# Antibody substitutions against a DUF2922 protein

The target is a DUF2922 domain-containing protein from Alicyclobacillaceae.

Target sequence: MAAKVSLHLMFMTDRNKKVRIAIPNPKQPVDPTAVQNAAQLIVEKGVFDLPQGKIVQALPAEQTQTDTSSVS

Starting antibody Fv, numbered sequentially along each chain: VH: QVQLVQSGAEVKKPGASVKVSCKASGYTFTRYFIHWVRQAPGQGLEWMGRIMPLHAVPKYAPRLQDRVTMTRDTSTSTVYMELSSLRSEDTAVYYCARGDFIQPDKIYWGQGTTVTVSS VL: DVVMTQSPLSLPVTLGQPASISCKSSQSLLDDNGKNELNWFQQRPGQSPRRLIYEASKRDSGVPDRFSGSGSGTDFTLKISRVEAEDVGVYYCMQSLDLPFTFGQGTRLEIK

Modelled complex:
């Protein structure tokens, strides 16, 4: 059985705060180009007003794979 | 390959202004911050500010905010830093850098532009 | 502004010996994601700065493994396990947590 994949889009705000947005149940395999394009679209459309400020840059996304011995 | 090429050396008198350019190539210009950092002779590094070319919204170091202006031209992939009301202590090498402080991607630096302010 | 204090400011080292540089910040550099926003730069004579370390302990690509960073919060260390002639230059720590970004005073590494 495959390990669980966790994907977070990462952004920088105009106040120099890093913001993580979790992507539930990402399609496998994760396509790095599609992830980068989605993140960049969020930056360009400006659809999120956050307490941490305005999103101004997409940062490299974070993908983690949970160890099968630890998954619960 | 990522390159940042800066304009040439400048000699200025006190009270004048200087505008340094930084032409970027080899990457998507609008997606990365460009920072400006300066270094007076024999001194350490001082961060001056940054601009995100997509929105052209800069952030400046408070010490310089009354005198520095950062702009960009997307058609030439060029960022500009203008410093007004020059003083002798503004004599320095001025660097532009494309920064990504949180990932393994390299920070790329321009070659530096020497600005000399002399009375 | 976050004040960054380096020690020593001058560091003469014998080739092949280890070197250690300390950097202290006036406030914690831990961000909301548990990452230390502390960077180390090297500036060789006559050159632009070069990043060596980001997030306190992660080496930038192409940086030799004799360079290592450690520390958390307010206290950070750059170590060179075996100094080589090409390591001569000035080393700066820099915090990237809060604007304005601020550098330490620099540590000049020289071969004695």
């Amino acid at each position: 059985m495959a390990a669980k994949v966790s994907l977070h889009l990462m952004f920088m705000t105009d106040r120099n705060k890093k913001v993580r947005i979790a992507i539930p149940n990402p399609k496998q395999p994760v396509d790095p180009t599609a992830v980068q394009n989605a993140a960049q679209l969020i930056v360009e459309k400006g659809v999120f007003d956050l307490p941490q400020g305005k999103i101004v840059q997409a940062l490299p996304a974070e993908q983690t794979q949970t160890d099968t011995s630890s998954v619960s | 390959q990522v390159q940042l090429v800066q304009s040439g050396a400048e000699v200025k008198k006190p009270g004048a202004s200087v505008k340094v350019s930084c032409k970027a190539s080899g990457y998507t210009f609008t997606r990365y911050f460009i920072h400006w950092v300066r270094q007076a002779p024999g001194q350490g590094l001082e961060w001056m500010g940054r601009i995100m070319p997509l929105h052209a919204v800069p952030k400046y170091a408070p010490r310089l905010q009354d005198r520095v202006t950062m702009t960009r031209d997307t058609s030439t992939s060029t960022v500009y830093m203008e410093l007004s009301s020059l003083r002798s202590e503004d004599t320095a090498v001025y660097y532009c850098a494309r920064g990504d402080f949180i990932q393994p991607d390299k920070i790329y630096w321009g070659q530096g532009t020497t600005v000399t302010v002399s009375s | 502004d976050v004040v960054m204090t380096q020690s020593p400011l001058s560091l003469p080292v014998t080739l092949g010996q280890p070197a250690s540089i300390s950097c202290k910040s006036s406030q914690s550099l831990l961000d909301d994601n548990g990452k230390n926003e502390l960077n180390w730069f090297q500036q060789r004579p006559g050159q632009s700065p070069r990043r060596l370390i980001y997030e306190a302990s992660k080496r930038d690509s192409g940086v030799p493994d004799r360079f290592s960073g450690s520390g958390s919060g307010t206290d950070f260390t750059l170590k060179i396990s075996r100094v080589e002639a090409e390591d001569v230059g000035v080393y700066y720590c820099m915090q990237s947590l809060d604007l304005p970004f601020t550098f330490g005073q620099g540590t000049r590494l020289e071969i004695k």

All structures and binding outcomes here come from computation, not measurement.

## The third loops and the first heavy-chain loop

Problem 1. Light-chain Leu97 makes a backbone hydrogen bond with target Asn16, and light-chain Leu99 rests against the same residue. Does L97N/L99S reduce the binder's hold on the target?

Solution. Yes, the predicted hold is greatly reduced, and the start remains the running best. The variant cannot be placed reliably on the target, so its contacts are unknown. This step cannot separate the two substitutions.

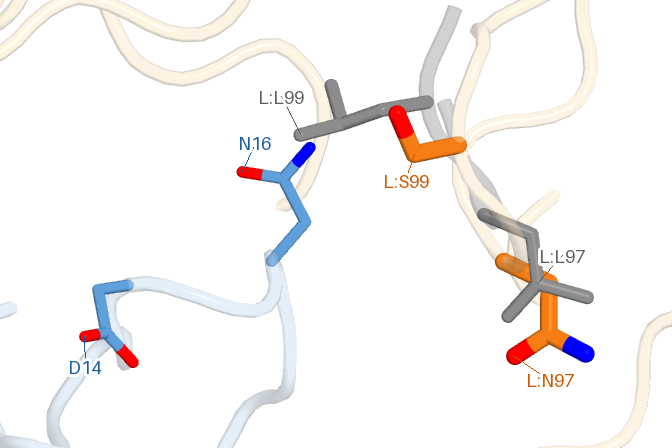
Light-chain L97N/L99S near target Asp14 and Asn16, with old side chains gray, new ones orange and target residues blue. The close-ups each come from a single predicted structure, whose polar contacts are dashed; a bond that most other predictions lack is treated as absent in the text.

Problem 2. Heavy-chain Tyr32 only grazes target Gln57. Does Y32N weaken the interaction?

Solution. No, the modelled interaction is essentially unaffected, and Tyr32 stays. Asparagine grazes Gln57 too, suggesting that the ring contributes little here.

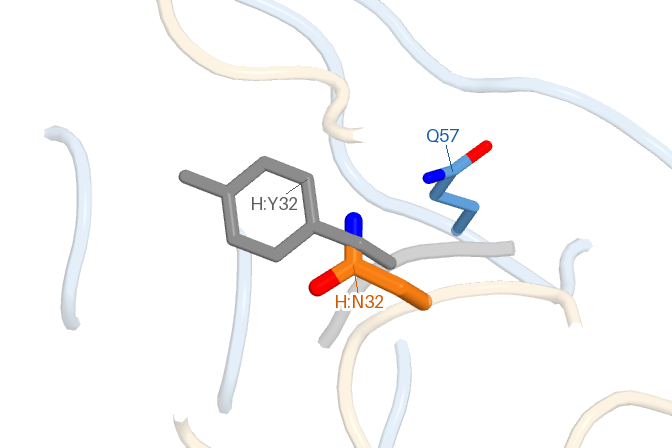
Heavy-chain Y32N beside target Gln57.

Problem 3. Heavy-chain Ile102 lies against target Lys18, while light-chain Asp98 brushes target Asn16 and Lys17. Would I102V/D98S hurt how the binder sticks?

Solution. No real effect is predicted, and neither substitution is kept. Valine meets target Met12 and Lys18, with a backbone hydrogen bond to the latter, while serine brushes only Asn16. A smaller hydrophobic residue seems adequate at heavy-chain position 102.

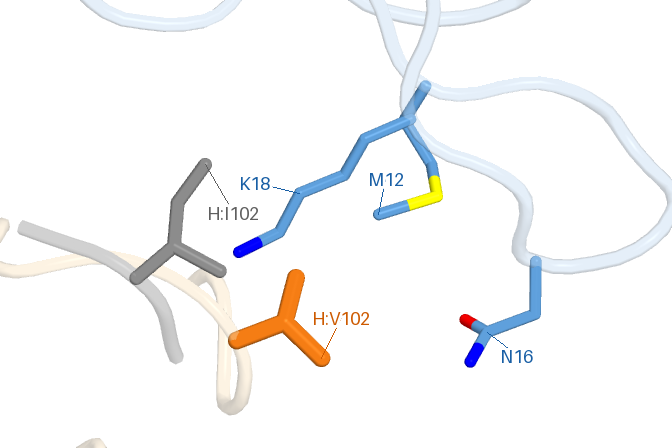
Heavy-chain I102V near target Met12, Asn16 and Lys18, with the old binder overlaid on the new pose.

Problem 4. Heavy-chain Phe33 sits against target Gln57, and light-chain Ser96 makes a backbone hydrogen bond with target Asn16. Rank F33N/S96Q against the running best: which binds more strongly?

Solution. The running best is predicted to bind more strongly and is retained. The variant's placement is too uncertain to assign contacts. Losing the ring, crowding Asn16 with a longer side chain, or both could be responsible.

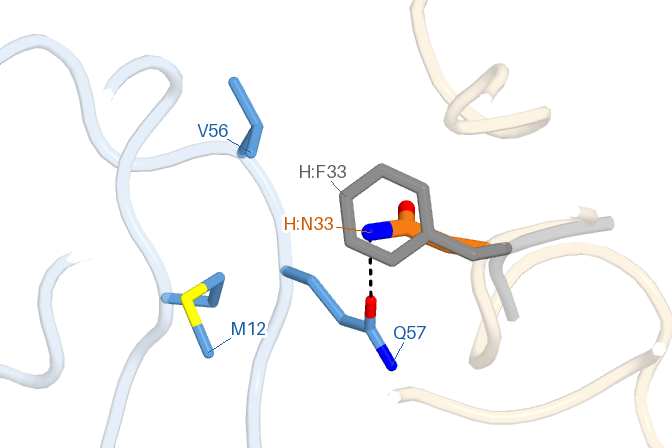
Heavy-chain F33N with target Met12, Val56 and Gln57.

Problem 5. Heavy-chain Ile102 contacts target Lys18, and light-chain Leu97 bonds through its backbone to target Asn16. Could I102L/L97N boost affinity?

Solution. No, predicted binding stays level, and the pair is set aside. The new leucine rests on target Met12 and makes a backbone hydrogen bond with Lys18. The asparagine keeps the Asn16 bond, as a backbone contact often allows. This points to light-chain L99S, or its combination with L97N, as the likely trouble in step 1.

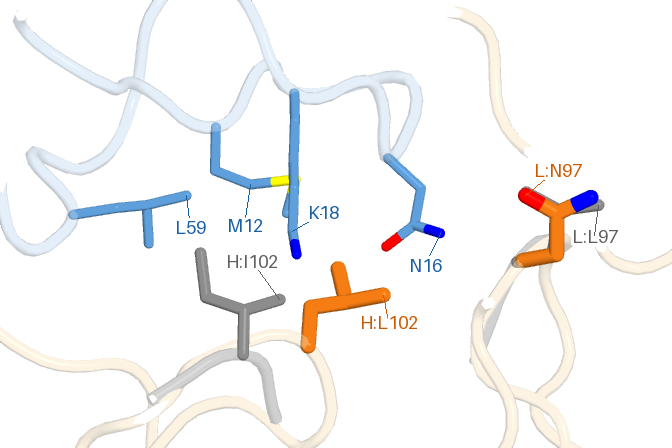
Heavy-chain I102L and light-chain L97N with target Met12, Asn16, Lys18 and Leu59.

Problem 6. Heavy-chain Tyr32 has just its glancing contact with target Gln57. Does Y32R reduce the binder's hold?

Solution. No, the computed hold is unaffected, and tyrosine stays. Arginine also just skims Gln57. With aromatic, small polar and charged residues faring alike, this position appears peripheral.

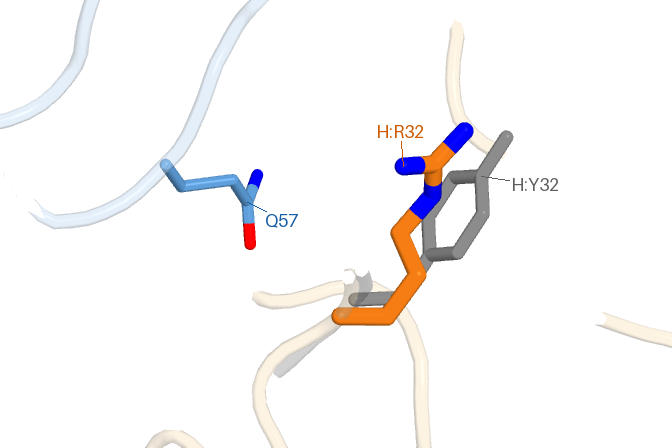
Heavy-chain Y32R beside target Gln57.

Problem 7. The ring of heavy-chain Phe33 leans on target Gln57. Does F33S weaken the interaction?

Solution. Yes, it weakens the predicted interaction and is dropped. Serine hardly reaches Gln57, and probably leaves unfilled the space that the broad nonpolar ring occupies.

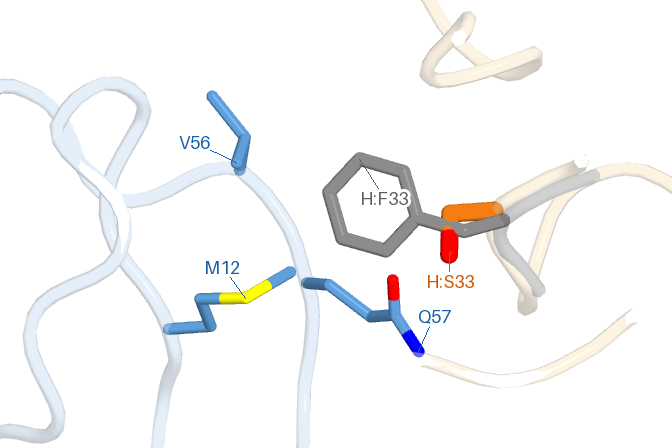
Heavy-chain F33S with target Met12, Val56 and Gln57.

## The first light-chain loop

Problem 8. Light-chain Asn33 makes faint contact with target Met10, Lys18 and Arg20. Would N33F hurt how the binder sticks?

Solution. No, it is predicted to help, and this variant becomes the running best. Phenylalanine lies against Lys18 and Arg20, whose long side chains offer nonpolar surface beneath their charged tips. A residue larger than asparagine may fit better here, although this step does not show that it must be aromatic.

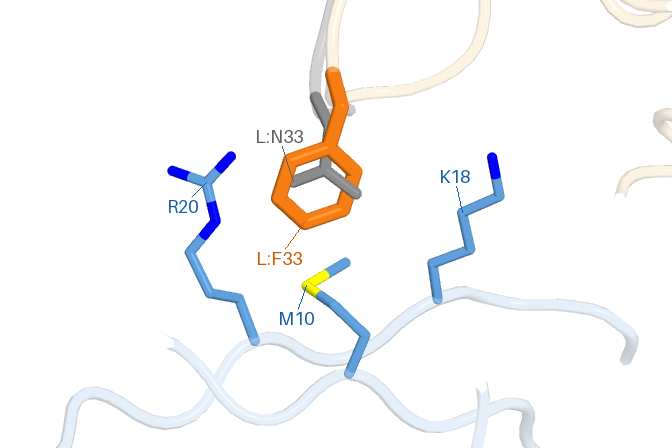
Light-chain N33F with target Met10, Lys18 and Arg20.

## Around target Asn16 and Gln57

Problem 9. Heavy-chain Arg50 hydrogen-bonds to target Asn16, and heavy-chain Asp100 skims target Gln57 and Leu59. Rank R50S/D100H against the running best: which binds more strongly?

Solution. The running best, by a wide predicted margin, so the pair is discarded. Serine makes no lasting contact with the target, while histidine settles against target Met12. Losing the arginine's hydrogen bond is a plausible cause, but the histidine may contribute too.

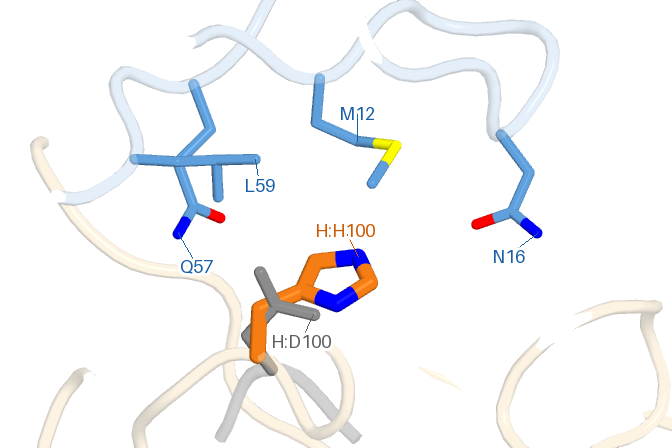
Heavy-chain D100H with target Met12, Asn16, Gln57 and Leu59.

Problem 10. Now only heavy-chain Arg50, the hydrogen-bond partner of target Asn16, changes. Could R50L boost affinity?

Solution. No, predicted binding falls sharply, and Arg50 stays. Leucine fails to engage the target. Heavy-chain Met52 also leaves target Gln57, and light-chain Ser96 loses its backbone bond to Asn16.

Other contacts appear without making up the loss: heavy-chain Phe33 meets target Met12, heavy-chain Lys59 hydrogen-bonds to the backbone of target Asp14, and light-chain Phe33 meets target Val19. Arginine's reach and hydrogen-bonding tip probably help align the interface, and neither leucine nor serine offers both.

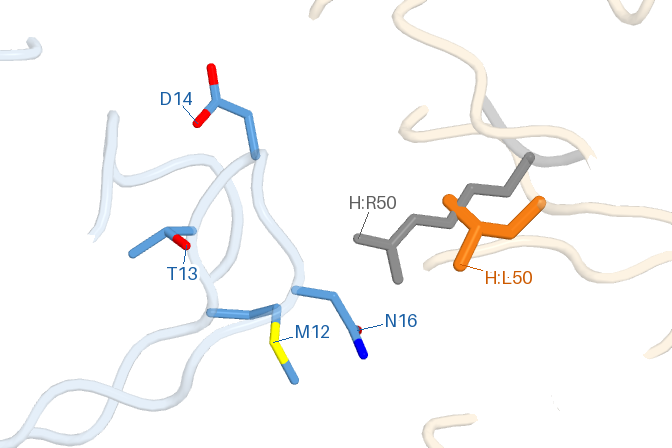
Heavy-chain R50L with target Met12, Thr13, Asp14 and Asn16.

Problem 11. Light-chain Phe101 presses against target Asn16. Does F101H reduce the binder's hold?

Solution. Yes, the modelled hold is reduced, so phenylalanine is kept. Histidine only grazes Asn16, suggesting that a smaller, more polar ring supports this residue less well.

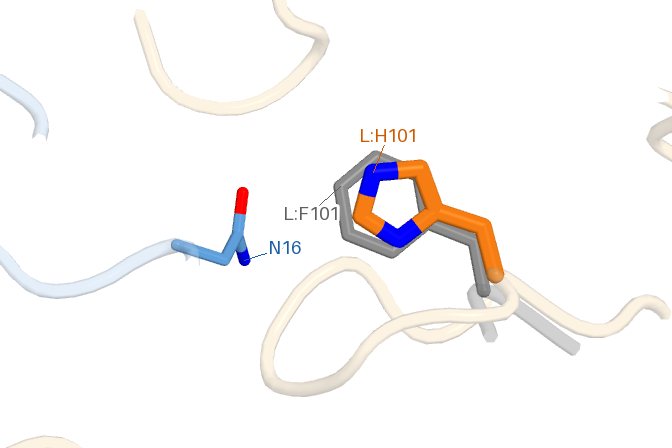
Light-chain F101H beside target Asn16.

Problem 12. In the running best, heavy-chain Phe33 covers target Val56 and Gln57. Does F33H weaken the interaction?

Solution. Yes, the predicted interaction weakens, and the substitution is dropped. Histidine stays against Gln57 and hydrogen-bonds to it, but loses Val56. Together with the serine result, this suggests that nonpolar coverage is worth more here than an added polar bond.

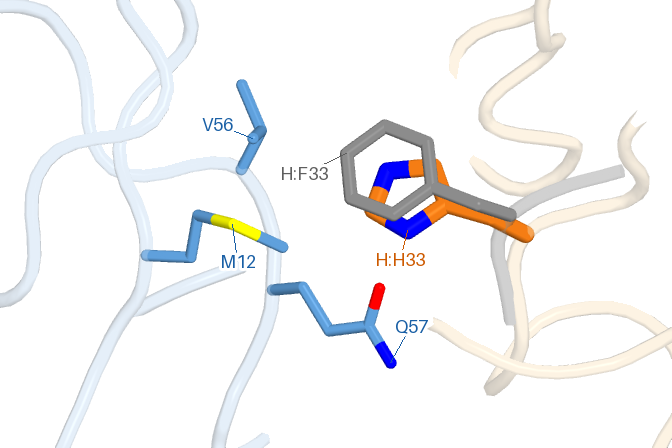
Heavy-chain F33H with target Met12, Val56 and Gln57.

Problem 13. Heavy-chain Phe101 has no consistent contact with the target. Would F101N hurt how the binder sticks?

Solution. No, it is expected to help, and it joins light-chain N33F in the running best. Asparagine rests against target Gln57, heavy-chain Arg31 gains a backbone hydrogen bond to that residue, and heavy-chain Phe33 reaches target Met12. Meanwhile, heavy-chain Ile102 leaves Met12, and heavy-chain Gln103 leaves target Leu59 and Pro60. The smaller polar residue may let the loops settle more closely around Gln57.

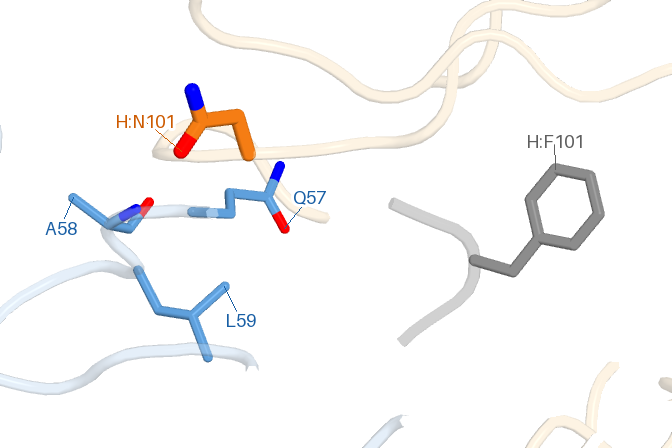
Heavy-chain F101N near target Gln57, Ala58 and Leu59, with the old binder overlaid on the new pose.

Problem 14. Light-chain Ser96 holds target Asn16 by a backbone hydrogen bond. Rank S96T against the running best: which binds more strongly?

Solution. Neither; they are predicted to be equivalent, and serine stays. Threonine preserves the bond, and elsewhere heavy-chain Asn101 picks up target Leu59. There seems to be room for an extra methyl group, but no benefit from it.

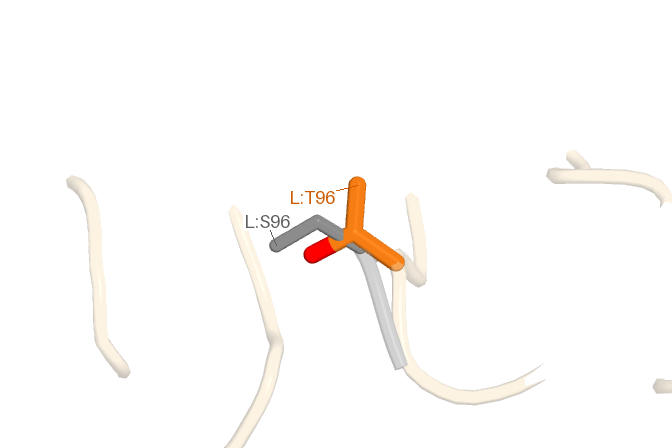
A close-up of light-chain S96T.

## Light-chain contacts and the interface's surroundings

Problem 15. Light-chain Phe33 now lies across target Met10, Lys18 and Arg20. Could F33Q boost affinity?

Solution. No, computed binding stays level, and phenylalanine remains. Glutamine only brushes Lys18 and Arg20, so the contacts do not explain why it does as well. Ring packing may therefore not account for the gain in step 8.

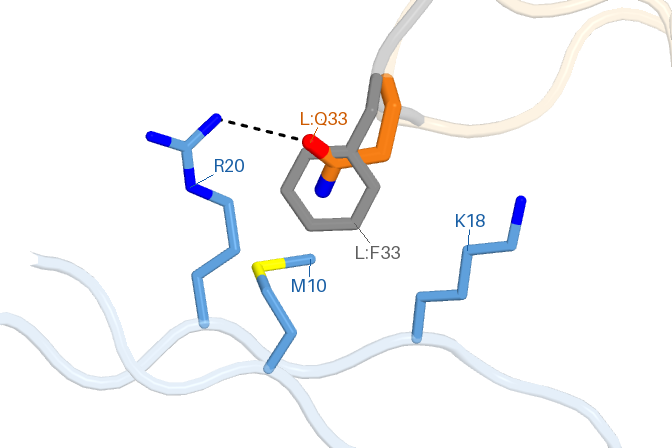
Light-chain F33Q with target Met10, Lys18 and Arg20.

Problem 16. Light-chain Phe101 still rests against target Asn16. Does F101Q reduce the binder's hold?

Solution. Yes, the predicted hold is far weaker, and the running best stands. Glutamine keeps no stable contact with the target. Heavy-chain Phe33 also loses target Met12, and heavy-chain Leu54 loses target Val43. As histidine falls short too, the phenyl ring probably both supports Asn16 and helps seat the heavy chain.

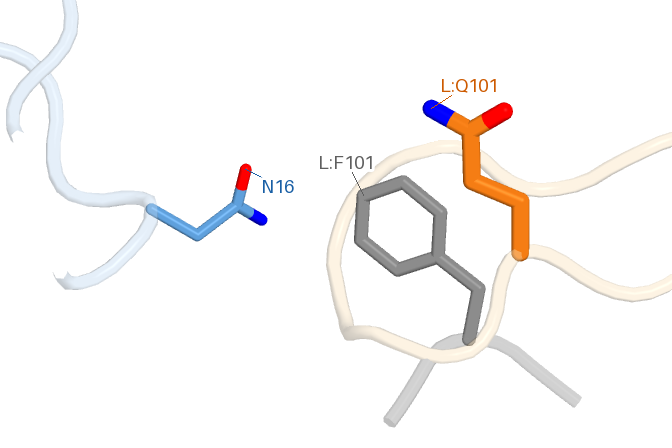
Light-chain F101Q beside target Asn16.

Problem 17. Neither heavy-chain Ile107 nor light-chain Asp60 consistently touches the target. Does I107S/D60S weaken the interaction?

Solution. No, the predicted interaction tightens, and both substitutions enter the running best. Neither serine engages the target, so direct contacts do not explain the gain. An indirect effect on loop shape is possible, and neither substitution can be credited alone.

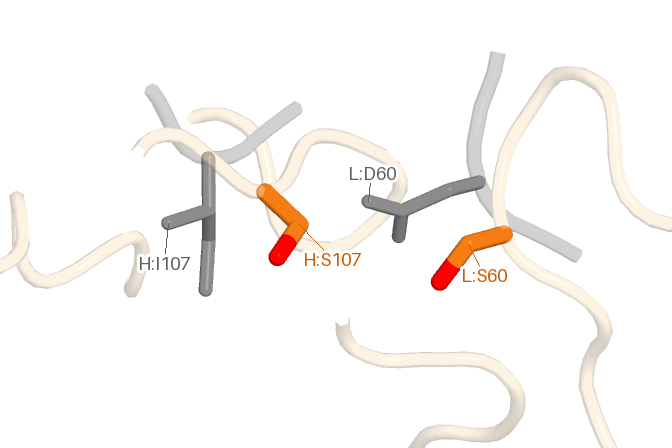
A close-up of heavy-chain I107S and light-chain D60S.

## The whole interface

The overall best design carries heavy-chain F101N/I107S and light-chain N33F/D60S. It is predicted to bind far better than the start, and its interface is modelled with confidence.

Final sequence: VH: QVQLVQSGAEVKKPGASVKVSCKASGYTFTRYFIHWVRQAPGQGLEWMGRIMPLHAVPKYAPRLQDRVTMTRDTSTSTVYMELSSLRSEDTAVYYCARGDNIQPDKSYWGQGTTVTVSS VL: DVVMTQSPLSLPVTLGQPASISCKSSQSLLDDFGKNELNWFQQRPGQSPRRLIYEASKRSSGVPDRFSGSGSGTDFTLKISRVEAEDVGVYYCMQSLDLPFTFGQGTRLEIK

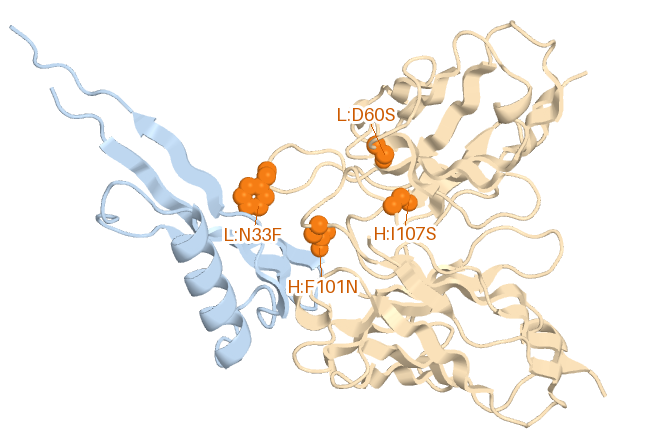
The whole final complex, with the target pale blue, the binder pale orange and side chains that differ from the start as orange spheres.

The predictions favor a binder that encloses target Asn16. That calls for a long hydrogen-bond donor at heavy-chain position 50, where arginine also bonds to the backbone of target Thr13, and a nonpolar ring at light-chain position 101. Light-chain positions 96 and 97 bond through the backbone and tolerate some side-chain change. Light-chain Leu99, against target Arg15 and Asn16, is probably worth preserving, though it is never changed alone.

Around target Gln57, they favor phenylalanine at heavy-chain position 33, where it also covers target Met12 and Val56. At heavy-chain position 101 they prefer the small, polar asparagine, which hydrogen-bonds to Gln57 in the final model.

Further modelled contacts surround these sites. Light-chain Asp31 and Glu37 form salt bridges with target Lys18, and heavy-chain Leu54 and His55 meet the target helix around Glu44, although no step tests these four. Heavy-chain positions 32 and 102 accept the replacements tried, and light-chain position 33 takes phenylalanine or glutamine about equally well.

Above all, the predictions argue against shortening heavy-chain Arg50, or exchanging heavy-chain Phe33 or light-chain Phe101 for smaller, more polar residues, even when the exchange offers a new hydrogen bond.